# Around an Exposed Tryptophan: Antibody Edits Against a DUF5659 Domain Protein

Let's begin with a tryptophan. It sat on a strand of the target, the DUF5659 domain-containing protein from Spirochaetia, and both chains of our starting antibody leaned against it. Around it the surface was mixed: lysines and acids on the neighbouring strands, and a helix offering an isoleucine and a phenylalanine.

The binder was an antibody Fv, with a heavy chain (HC) and a light chain (LC), numbered sequentially along each chain as shown. Every structure and every outcome here came from a computer model; none was measured at the bench.

The target sequence: MEERVITTDLYEGAYYLCRGAQLANVAGKKWNGKIACELTFSSPQMAELQISFFKGEALVNLLTFRRMFGQVHALTYKEKRRCQNILKNGGSL

The starting design: VH: DVQLKQSGSSLVQPSQSLSVTCTVSGFLLLISNIHWVRQSPGKGLEWLGVILSNGDTYYNAAFISRLSITKDNSKSQVFFKMNSLQARDTAIYYCARGFRFVDSLMAIDYWGQGTSVTVSS VL: DIQVTQTPSSLSASLGGKVTITCKTSQDVKKELAWYQHKPGKGPRLLIHYASKLQPGIPSRFSGSGSGRDYSFSISNLEPEDIATYYCLQYNSDSTFGGGTKLEIK

Co-folded model of the target and the binder:
């Protein structure tokens, strides 16, 4: 059974990718006048992964983490730009 | 059982600060987002802010200069502080758990019992 | 910010009847809209999320529908325990509540 976690934290997101979670959605939302990029991850183990991250028990290969962080950062940047263009043209996110 | 229990009602003098403690049980605060919402007379419900699992906070722009939300994961407690209260801040203040099964961090499922706050004249 | 207009502000209905409450949003909220029941002295109770998904333990006489900017909530077979104020919440961005609907049973 798939579980889901939503976060705006790129380090948390990179960790989930390192552990084989699927990035199921990237969605910019307008929060307090800024665009916050909500990242949705899915895996049978999302609760376990989240607990390990926040307990400081998250171990990853450093090079793999660097690559995953770069991927999440690029996706976040792309989504923020898409949202900015929509808002500039009077659209809704 | 999911529960959010709030500290009791307060009578506050104008320009004083409000402090409310929300103690949670039946779920892990460590991996949870906690929202604060108030209900004032004549107004409906008003979202005030959220503290995310990682400790990041987001506040309603109308309140951002007066709000502070912090937490202690080891005590399963979230602390709400609002400064410079005036009569218009008389309301029932709620803490509430974020619900992650939808595609938004702003979804809320379980609420505390509320803390009635009266700002005296 | 997304404005939410909830109508009506109050309702009076008979036991066993049906009522419908609407929420209109100033922009498309992509079905990220929830409905809550609020009784005095208690915290609100989540009934429906994602416009139409019923929470576990909530009776099926509660229902929701809608998309885009237009959302509806209905209670059929009204019971005395349904006396409450009902609110919608859009949570697509900067969470905004509707103004509420007081339900009374005549």
């Amino acid at each position: 059974m798939e579980e889901r976690v939503i976060t705006t934290d790129l380090y948390e997101g990179a960790y989930y990718l390192c552990r084989g979670a699927q990035l199921a959605n990237v969605a910019g939302k307008k929060w307090n006048g800024k665009i916050a990029c909500e990242l949705t991850f899915s895996s049978p183990q999302m609760a376990e992964l989240q607990i390990s991250f926040f307990k400081g028990e998250a171990l990853v290969n450093l090079l793999t983490f660097r690559r995953m962080f770069g991927q999440v950062h690029a996706l976040t940047y792309k989504e923020k730009r898409r949202c900015q263009n929509i808002l500039k043209n009077g659209g809704s996110l | 059982d999911v529960q959010l229990k709030q500290s009791g009602s307060s009578l506050v003098q104008p320009s004083q600060s409000l402090s409310v403690t929300c103690t949670v049980s039946g779920f892990l605060l460590l991996i949870s987002n906690i929202h604060w919402v108030r209900q004032s007379p004549g107004k409906g419900l008003e979202w005030l802010g959220v503290i995310l699992s990682n400790g990041d906070t987001y506040y309603n722009a109308a309140f951002i200069s007066r709000l502070s939300i912090t937490k202690d994961n080891s005590k399963s407690q979230v602390f709400f502080k609002m400064n410079s209260l005036q009569a218009r801040d008389t309301a029932i203040y709620y803490c509430a758990r974020g619900f992650r099964f939808v595609d938004s961090l702003m979804a809320i499922d379980y609420w505390g019992q509320g803390t009635s706050v009266t700002v005296s004249s | 910010d997304i404005q939410v207009t909830q109508t009506p502000s109050s309702l009076s209905a008979s036991l066993g009847g049906k009522v419908t409450i609407t929420c209109k949003t100033s922009q498309d909220v992509k079905k990220e809209l929830a409905w809550y029941q609020h009784k005095p002295g208690k915290g609100p109770r989540l009934l429906i999320h994602y416009a139409s998904k019923l929470q576990p333990g909530i009776p099926s006489r509660f229902s929701g529908s809608g998309s885009g900017r237009d959302y509806s909530f209905s209670i059929s077979n009204l019971e005395p325990e349904d006396i409450a104020t009902y609110y919608c919440l859009q949570y697509n961005s900067d969470s905004t509540f509707g103004g509420g609907t007081k339900l009374e049973i005549k």

The tryptophan was target Trp31. In the starting model, HC Tyr58, HC Leu105, HC Met106 and LC Asp94 all packed on it. HC Leu28, Leu30 and Ile31 lay along the helix, over target Gln50, Ile51, Phe54 and Lys55. Charge pairs joined HC Asp103 to target Arg4 and LC Glu32 to target Lys29. This design was our first template. Each variant was compared with the template of its moment, and replaced it only if predicted to be better.

## 1. HC Arg100→Lys, HC Val102→Thr, LC Val29→Ile

Arg100 hydrogen-bonded to target Gln50. Val102 only grazed target Ile6, and LC Val29 had no steady contact.

With the template as the baseline, these edits were predicted to keep affinity for the target about where it was, so the template stayed. Lys100 gave up the hydrogen bond and merely brushed target Arg4, while Thr102 still grazed Ile6 and LC Ile29 touched nothing steadily. All three swaps kept the general size of the side chain, which may be why so little changed.

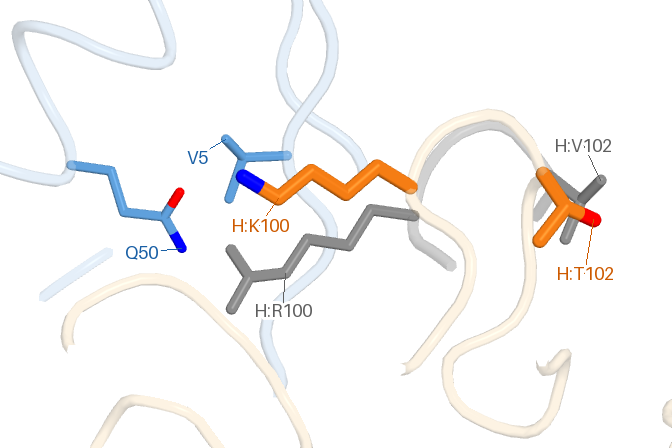
Close-up of HC Arg100→Lys and HC Val102→Thr, with the old side chains gray, the new ones orange, and target residues Val5 and Gln50 blue. Each close-up shows one of several predicted models, with close polar atoms joined by dashes; the text goes by what most predictions agree on, which may be fewer bonds.

## 2. HC Leu28→Phe, HC Ser53→Gly, HC Val102→Ser

Leu28 packed on target Ile51, Ser53 packed on target Phe54, and Val102 grazed Ile6.

When these edits were applied, contact with the target was predicted to weaken severely, and the template held. The model could not settle on a trustworthy arrangement of the complex, so there were no new contacts to read. One inference is that Gly53, having no side chain, left Phe54 without its partner, but three edits shared this result.

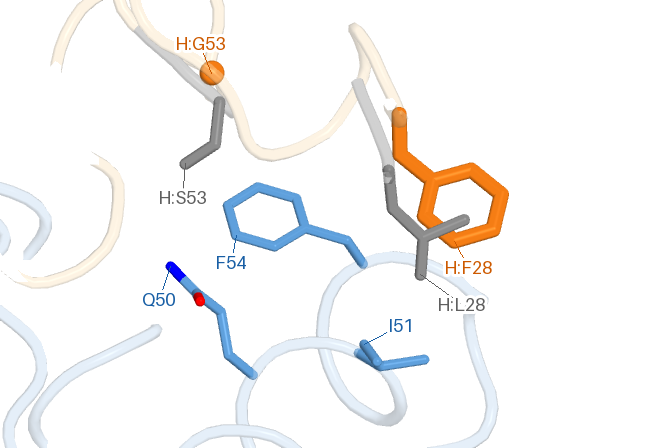
Close-up of HC Ser53→Gly and HC Leu28→Phe, with target residues Gln50, Ile51 and Phe54.

## 3. HC Tyr58→Asp, HC Ser104→Gln

Tyr58 packed its ring on target Trp31. Ser104 lightly touched target Ile6, Lys29 and Glu38.

If these edits were applied to the binder, the model expected binding to go down, and by a large margin. The template was kept. Again no dependable pose emerged. A likely contributor was Asp58, which put a small charged group where an aromatic ring had met a tryptophan, though the Ser104 edit cannot be excluded.

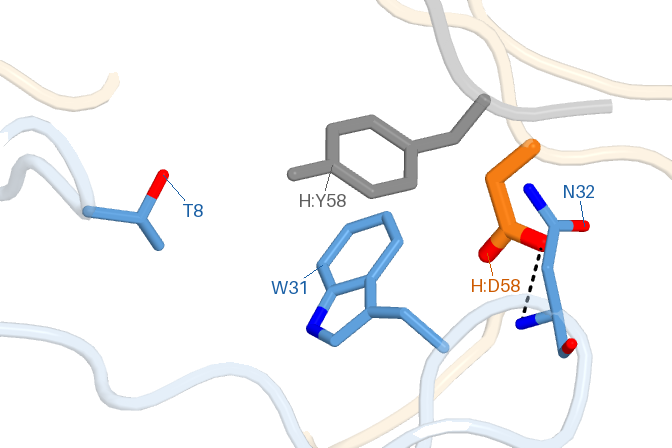
Close-up of HC Tyr58→Asp, with target residues Thr8, Trp31 and Asn32.

## 4. HC Ser53→Trp, HC Asp103→Gln

Ser53 packed on target Phe54, and Asp103 formed its salt bridge with target Arg4.

This pair of changes was predicted to hurt binding badly, so the template carried on. With no reliable placement of the binder, the new side chains could not be assigned contacts. Trp53 was far bulkier than serine and may have been hard to accommodate. Gln103 also gave up the negative charge, and the two effects could not be separated.

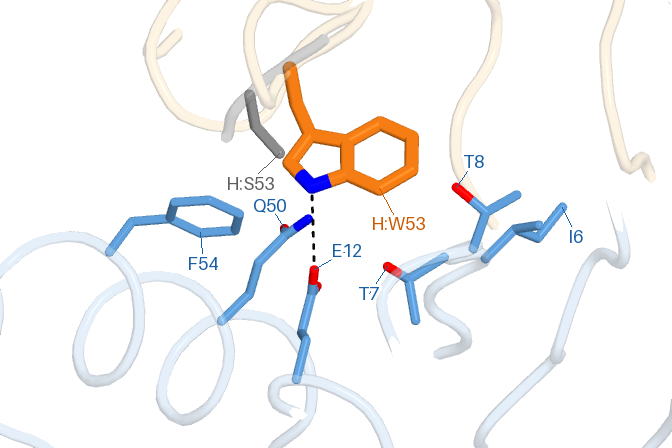
Close-up of HC Ser53→Trp, with target residues Ile6, Thr7, Thr8, Glu12, Gln50 and Phe54.

## 5. HC Leu28→Asp, HC Leu30→Pro, LC Asn92→Thr

Both leucines lay on the helix: Leu28 on target Ile51, Leu30 on target Phe54 and Lys55. LC Asn92 only skimmed target Lys29 and Leu93.

With the template as the baseline, these edits were predicted to lower affinity for the target drastically, and none was kept. The modelled complex lost its definition. The plainest inference is that Asp28 set a charge against greasy Ile51, but the other two edits may have contributed.

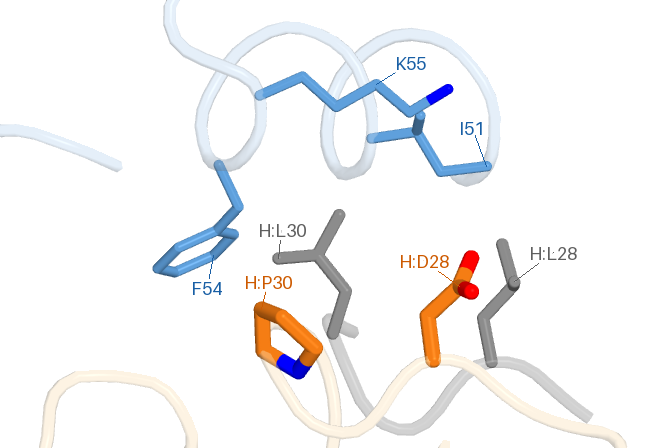
Close-up of HC Leu30→Pro and HC Leu28→Asp, with target residues Ile51, Phe54 and Lys55.

## 6. HC Tyr58→Phe, LC Asn92→Val, LC Ser93→Thr

Tyr58 was on target Trp31, LC Asn92 brushed Lys29 and Leu93, and LC Ser93 packed on target Lys30.

When these edits were applied, contact with the target was predicted to weaken greatly, leaving the template in place. The model offered no arrangement worth trusting. Phe58 kept the aromatic ring and lost only a hydroxyl, so the chemistry at that position gave no obvious explanation. The contacts did not say which edit was responsible.

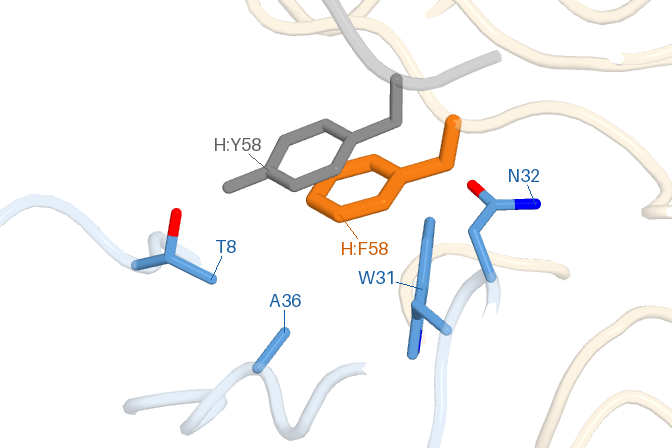
Close-up of HC Tyr58→Phe, with target residues Thr8, Trp31, Asn32 and Ala36.

## 7. LC Glu32→Pro, LC Tyr91→Val

LC Glu32 formed a salt bridge with target Lys29, and LC Tyr91 lightly touched the same lysine.

If these edits were applied, binding was predicted to go down steeply, so we kept the template. No convincing complex was found. Pro32 could not make the salt bridge, and Val91 had no aromatic ring to offer Lys29. Losing that ring may have mattered, but the pair was never split.

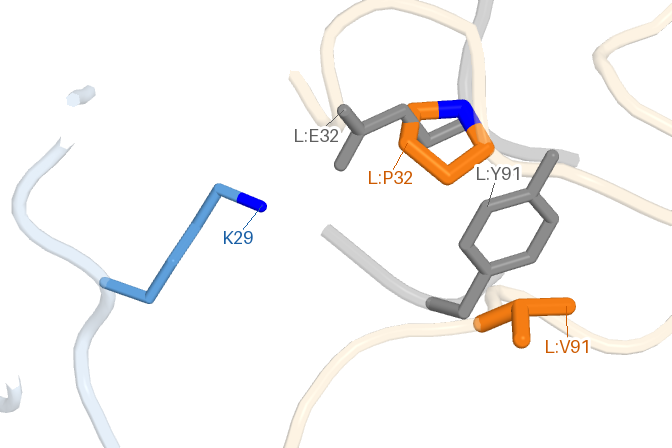
Close-up of LC Glu32→Pro and LC Tyr91→Val, the variant laid onto the earlier design's pose, with target residue Lys29.

## 8. HC Ile31→Pro, HC Leu105→Thr, LC Ser93→Leu

Ile31 packed on target Gln50 and Ile51. Leu105 packed on target Ile6, Trp31 and Glu38, and its backbone hydrogen-bonded to Glu38. LC Ser93 packed on Lys30.

This set of changes was predicted to hurt binding very substantially, and the template survived. The pose could not be pinned down. Thr105 was smaller and more polar than leucine, which probably suited the neighbourhood of Ile6 and Trp31 less well. That remains one suspect among three.

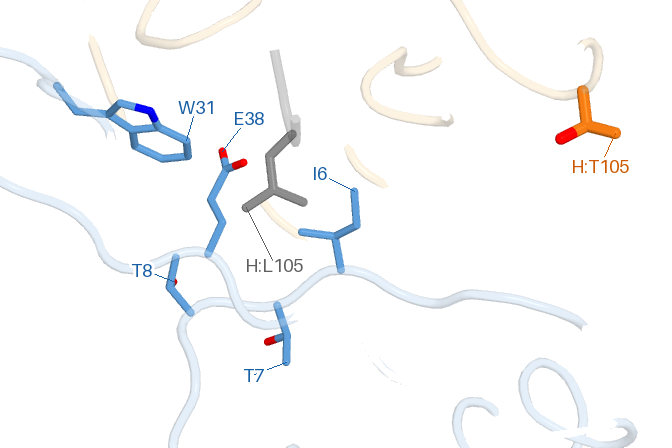
Close-up of HC Leu105→Thr, the variant laid onto the earlier design's pose, with target residues Ile6, Thr7, Thr8, Trp31 and Glu38.

## 9. HC Leu28→Phe, HC Tyr58→Phe, HC Arg100→His

In the template, Leu28 packed on target Ile51, Tyr58 on target Trp31, and Arg100 hydrogen-bonded to target Gln50.

With the template as the baseline, these edits were predicted to lower affinity for the target, a clear loss but not a collapse. The template stayed. This time there was a pose to read, and it had shifted. Phe28 moved onto target Lys55 and Gly56, Phe58 spread over Trp31, Lys34, Ile35 and Ala36, and His100 found no steady partner. HC Ile31 left Gln50 and Ile51 for target Phe53 and Phe54. The shift may have cost more than the new packing returned, but no single edit could be blamed.

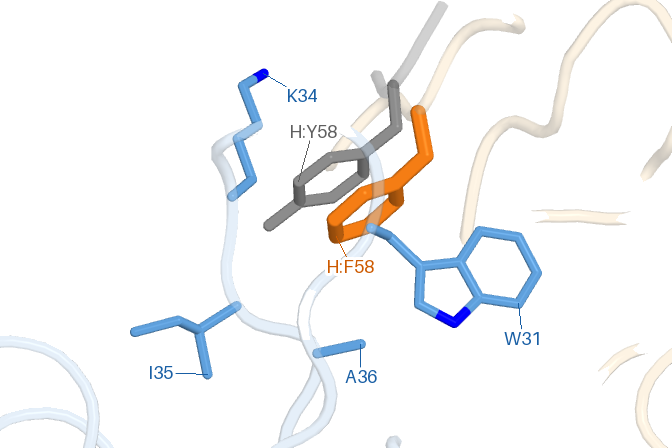
Close-up of HC Tyr58→Phe, the old binder laid onto the new pose, with target residues Trp31, Lys34, Ile35 and Ala36.

## 10. HC Ile31→Val, HC Phe101→Ser

Ile31 packed on target Gln50 and Ile51, while Phe101 just grazed target Arg4.

When these edits were applied, contact with the target was predicted to strengthen, so both were carried forward into a new template. Val31 kept the packing on Gln50 and Ile51, and Ser101 still grazed Arg4. Nearby, HC Ser104 gained a hydrogen bond to target Glu38, while HC Asp103 lost its salt bridge with Arg4. Serine may have suited the space beside charged Arg4 better than a large greasy ring did, but the two edits came together.

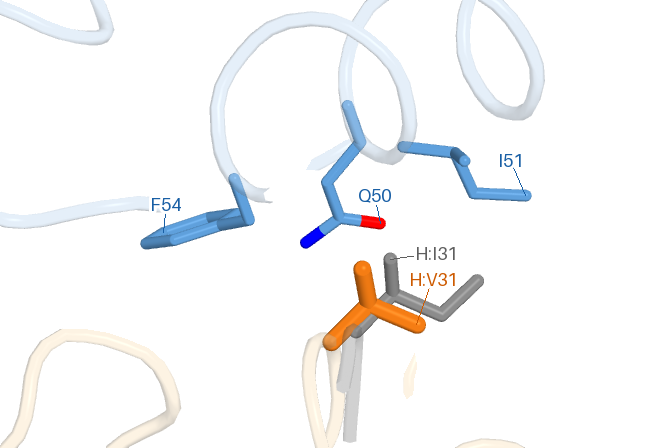
Close-up of HC Ile31→Val, with target residues Gln50, Ile51 and Phe54.

## 11. HC Leu30→Phe, HC Asp103→Glu

In the new template, Leu30 packed on target Phe54, and Asp103 lightly touched target Ile6, Lys29 and Glu38.

If these edits were applied, binding was predicted to go down, and neither was kept. Yet Phe30 packed on Ile51, Phe54 and Lys55, a broader reach than leucine had. Glu103 brushed only Lys29 and Glu38. The contacts did not explain the loss.

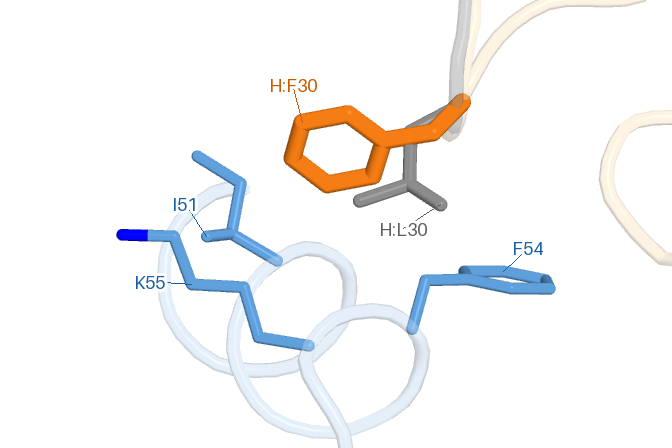
Close-up of HC Leu30→Phe, with target residues Ile51, Phe54 and Lys55.

## 12. HC Ser101→Ala, HC Ser104→Val, LC Asn92→Asp

Ser101 grazed target Arg4, Ser104 hydrogen-bonded to target Glu38, and LC Asn92 brushed target Lys29.

These changes were predicted to hurt binding by a wide margin, and the template was unchanged. The model lost confidence in how the partners met. One guess is that nonpolar Val104 sat poorly beside charged Glu38. An acid at LC 92, facing a lysine, looked reasonable on charge alone, so its part was unclear.

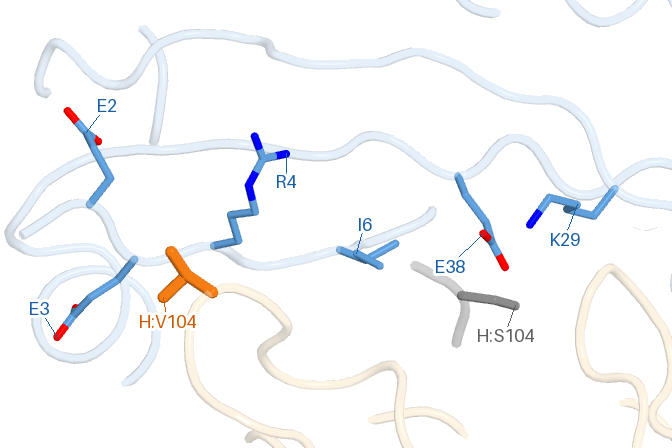
Close-up of HC Ser104→Val, the variant laid onto the earlier design's pose, with target residues Glu2, Glu3, Arg4, Ile6, Lys29 and Glu38.

## 13. HC Ser53→Pro, HC Met106→Gly, HC Ala107→Leu

Ser53 packed on target Phe54, Met106 packed on target Trp31, and Ala107 had no steady contact.

With the template as the baseline, these edits were predicted to raise affinity for the target, and all three entered the template. Pro53 still packed on Phe54, Gly106 only grazed Trp31, and Leu107 touched nothing steadily. HC Trp47 now packed on target Trp31, perhaps because trimming Met106 made room. There were losses too: the Ala61 backbone bond to Asn32, the Ser104 bond to Glu38, and Leu105's packing on Trp31.

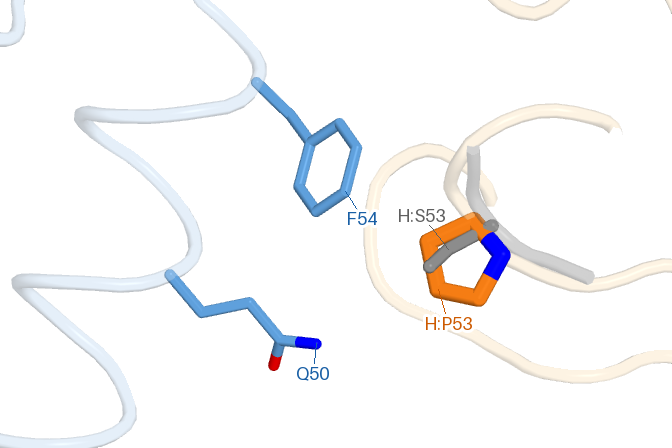
Close-up of HC Ser53→Pro, with target residues Gln50 and Phe54.

## 14. HC Tyr59→Arg, HC Arg100→Gly

Tyr59 used its backbone to hydrogen-bond to target Asn32. Arg100 by now only skimmed target Arg4, Ala47 and Gln50.

When these edits were applied, contact with the target was predicted to weaken, and the template was retained. Arg59 merely touched Asn32, its backbone bond gone, and Gly100 reached nothing. The lost hydrogen bond was a possible cause, though not one this pair could prove.

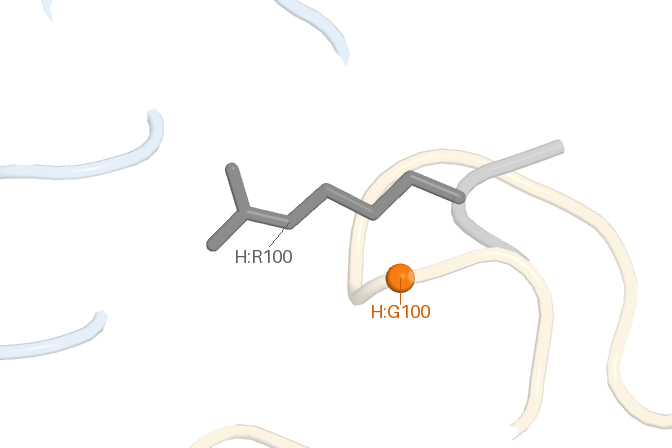
Close-up of HC Arg100→Gly, the old binder laid onto the new pose, with no target residue close enough to be drawn.

## 15. HC Tyr58→Phe, LC Asn92→His, LC Ser95→Pro

Tyr58 packed on target Trp31, Asn32 and Ala36. LC Asn92 brushed target Lys29, and LC Ser95 brushed Trp31.

If these edits were applied, binding was predicted to go up, and all three joined the template. Phe58 stayed on Trp31 and Ala36. His92 packed on Lys29, and its side chain hydrogen-bonded to the backbone of target Leu93. Pro95 packed on Trp31, and HC Leu105 returned to it. The likely reason was fuller nonpolar cover of that tryptophan, with credit shared among the edits.

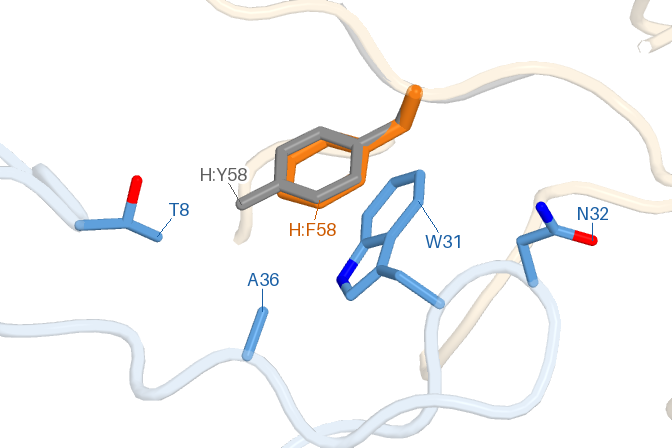
Close-up of HC Tyr58→Phe, with target residues Thr8, Trp31, Asn32 and Ala36.

## 16. HC Val102→Gly, HC Ser104→Gly, LC Glu32→Lys

Val102 grazed target Ile6, Ser104 skimmed Ile6, Lys29 and Glu38, and LC Glu32 held its salt bridge with Lys29.

This set of changes was predicted to be roughly neutral for binding, so the template did not move. Gly102 still grazed Ile6, and Gly104 touched Ile6 and Glu38. LC Lys32 placed like charge near Lys29, normally unfavourable. A new backbone hydrogen bond from LC His92 to Lys29 may have helped to compensate.

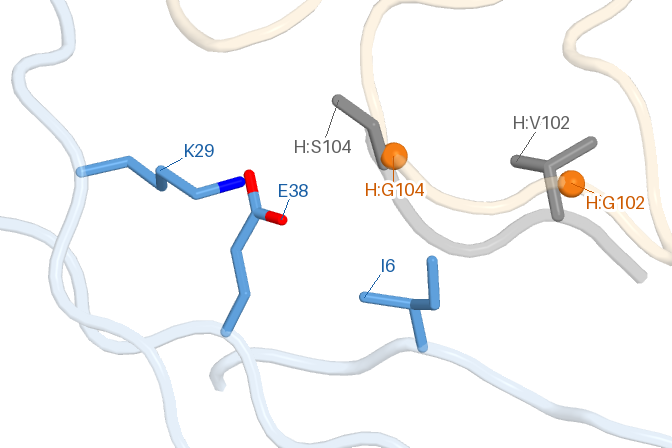
Close-up of HC Ser104→Gly and HC Val102→Gly, with target residues Ile6, Lys29 and Glu38.

## 17. HC Ser101→Ala, HC Val102→Leu, HC Leu105→Val

Ser101 had no steady contact, Val102 grazed target Ile6, and Leu105 packed on Ile6, Trp31 and Glu38.

With the template as the baseline, these edits were predicted to keep affinity for the target near baseline, and they were not adopted. Ala101 and Leu102 made backbone hydrogen bonds to target Arg4. Val105 kept Trp31 and Glu38, adding a backbone bond to Glu38, but let go of Ile6. HC Arg100 gained a backbone bond to Ile6 and a salt bridge with target Glu12, and HC Ser104 a hydrogen bond to Lys29. HC Asn54 lost its packing on Phe54. Gains and losses may simply have balanced.

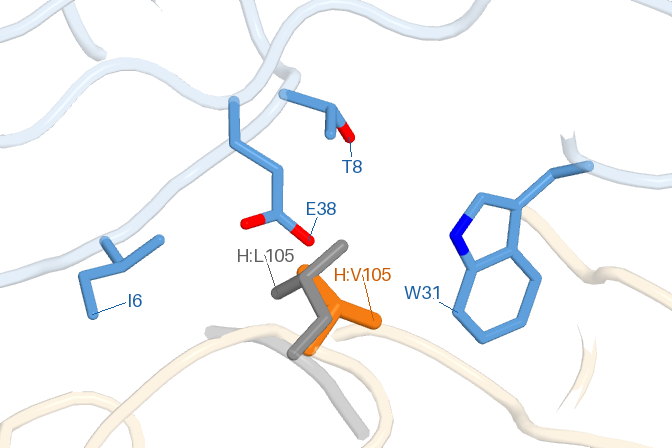
Close-up of HC Leu105→Val, with target residues Ile6, Thr8, Trp31 and Glu38.

## The Design That Remained

The overall best was the template set by variant 15, predicted to bind far better than the starting design. It combined HC Ile31→Val, Ser53→Pro, Tyr58→Phe, Phe101→Ser, Met106→Gly and Ala107→Leu with LC Asn92→His and Ser95→Pro.

The final design: VH: DVQLKQSGSSLVQPSQSLSVTCTVSGFLLLVSNIHWVRQSPGKGLEWLGVILPNGDTFYNAAFISRLSITKDNSKSQVFFKMNSLQARDTAIYYCARGFRSVDSLGLIDYWGQGTSVTVSS VL: DIQVTQTPSSLSASLGGKVTITCKTSQDVKKELAWYQHKPGKGPRLLIHYASKLQPGIPSRFSGSGSGRDYSFSISNLEPEDIATYYCLQYHSDPTFGGGTKLEIK

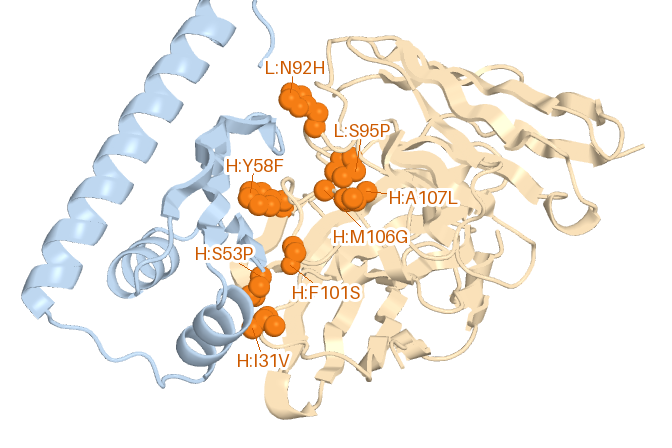
The whole final complex, with the target pale blue, the binder pale orange, and the side chains that differ from the start shown as orange spheres.

## What This Target Wanted From a Binder

The predictions favored a nonpolar, partly aromatic cover over target Trp31. In the final model HC Trp47, Phe58 and Leu105 and LC Asp94 and Pro95 supplied it. At HC 58 an aromatic ring looked sensible and an acid did not, but phenylalanine fared well only in one of its three combinations. At HC 105, leucine or valine was tolerated, while threonine appeared only in a failing set.

Along the helix, the predictions favored medium-sized greasy side chains: leucine at HC 28 and 30, valine at 31. Phenylalanine at 28 or 30 came with losses, as did aspartate at 28 and proline at 30 or 31. Against target Phe54, proline at HC 53 belonged to an improved set, whereas glycine and tryptophan belonged to poor ones.

On the light chain, histidine at 92 was the favored partner for target Lys29 and Leu93, where threonine, valine and aspartate all sat in failing combinations. Serine at 93 was best left alone. Glu32 matched Lys29 by charge, yet lysine there was predicted to cost little in its set, so that salt bridge looked helpful rather than essential. The same caution applied to HC Asp103, whose bridge to Arg4 vanished in an improved variant.

HC 102 looked permissive, since threonine, glycine and leucine all appeared in neutral sets. The predictions therefore favored spending effort on the tryptophan, the helix and the lysine edge, while avoiding charge against greasy patches and abrupt changes of size. Most edits travelled in company, so these remain leanings to test one position at a time.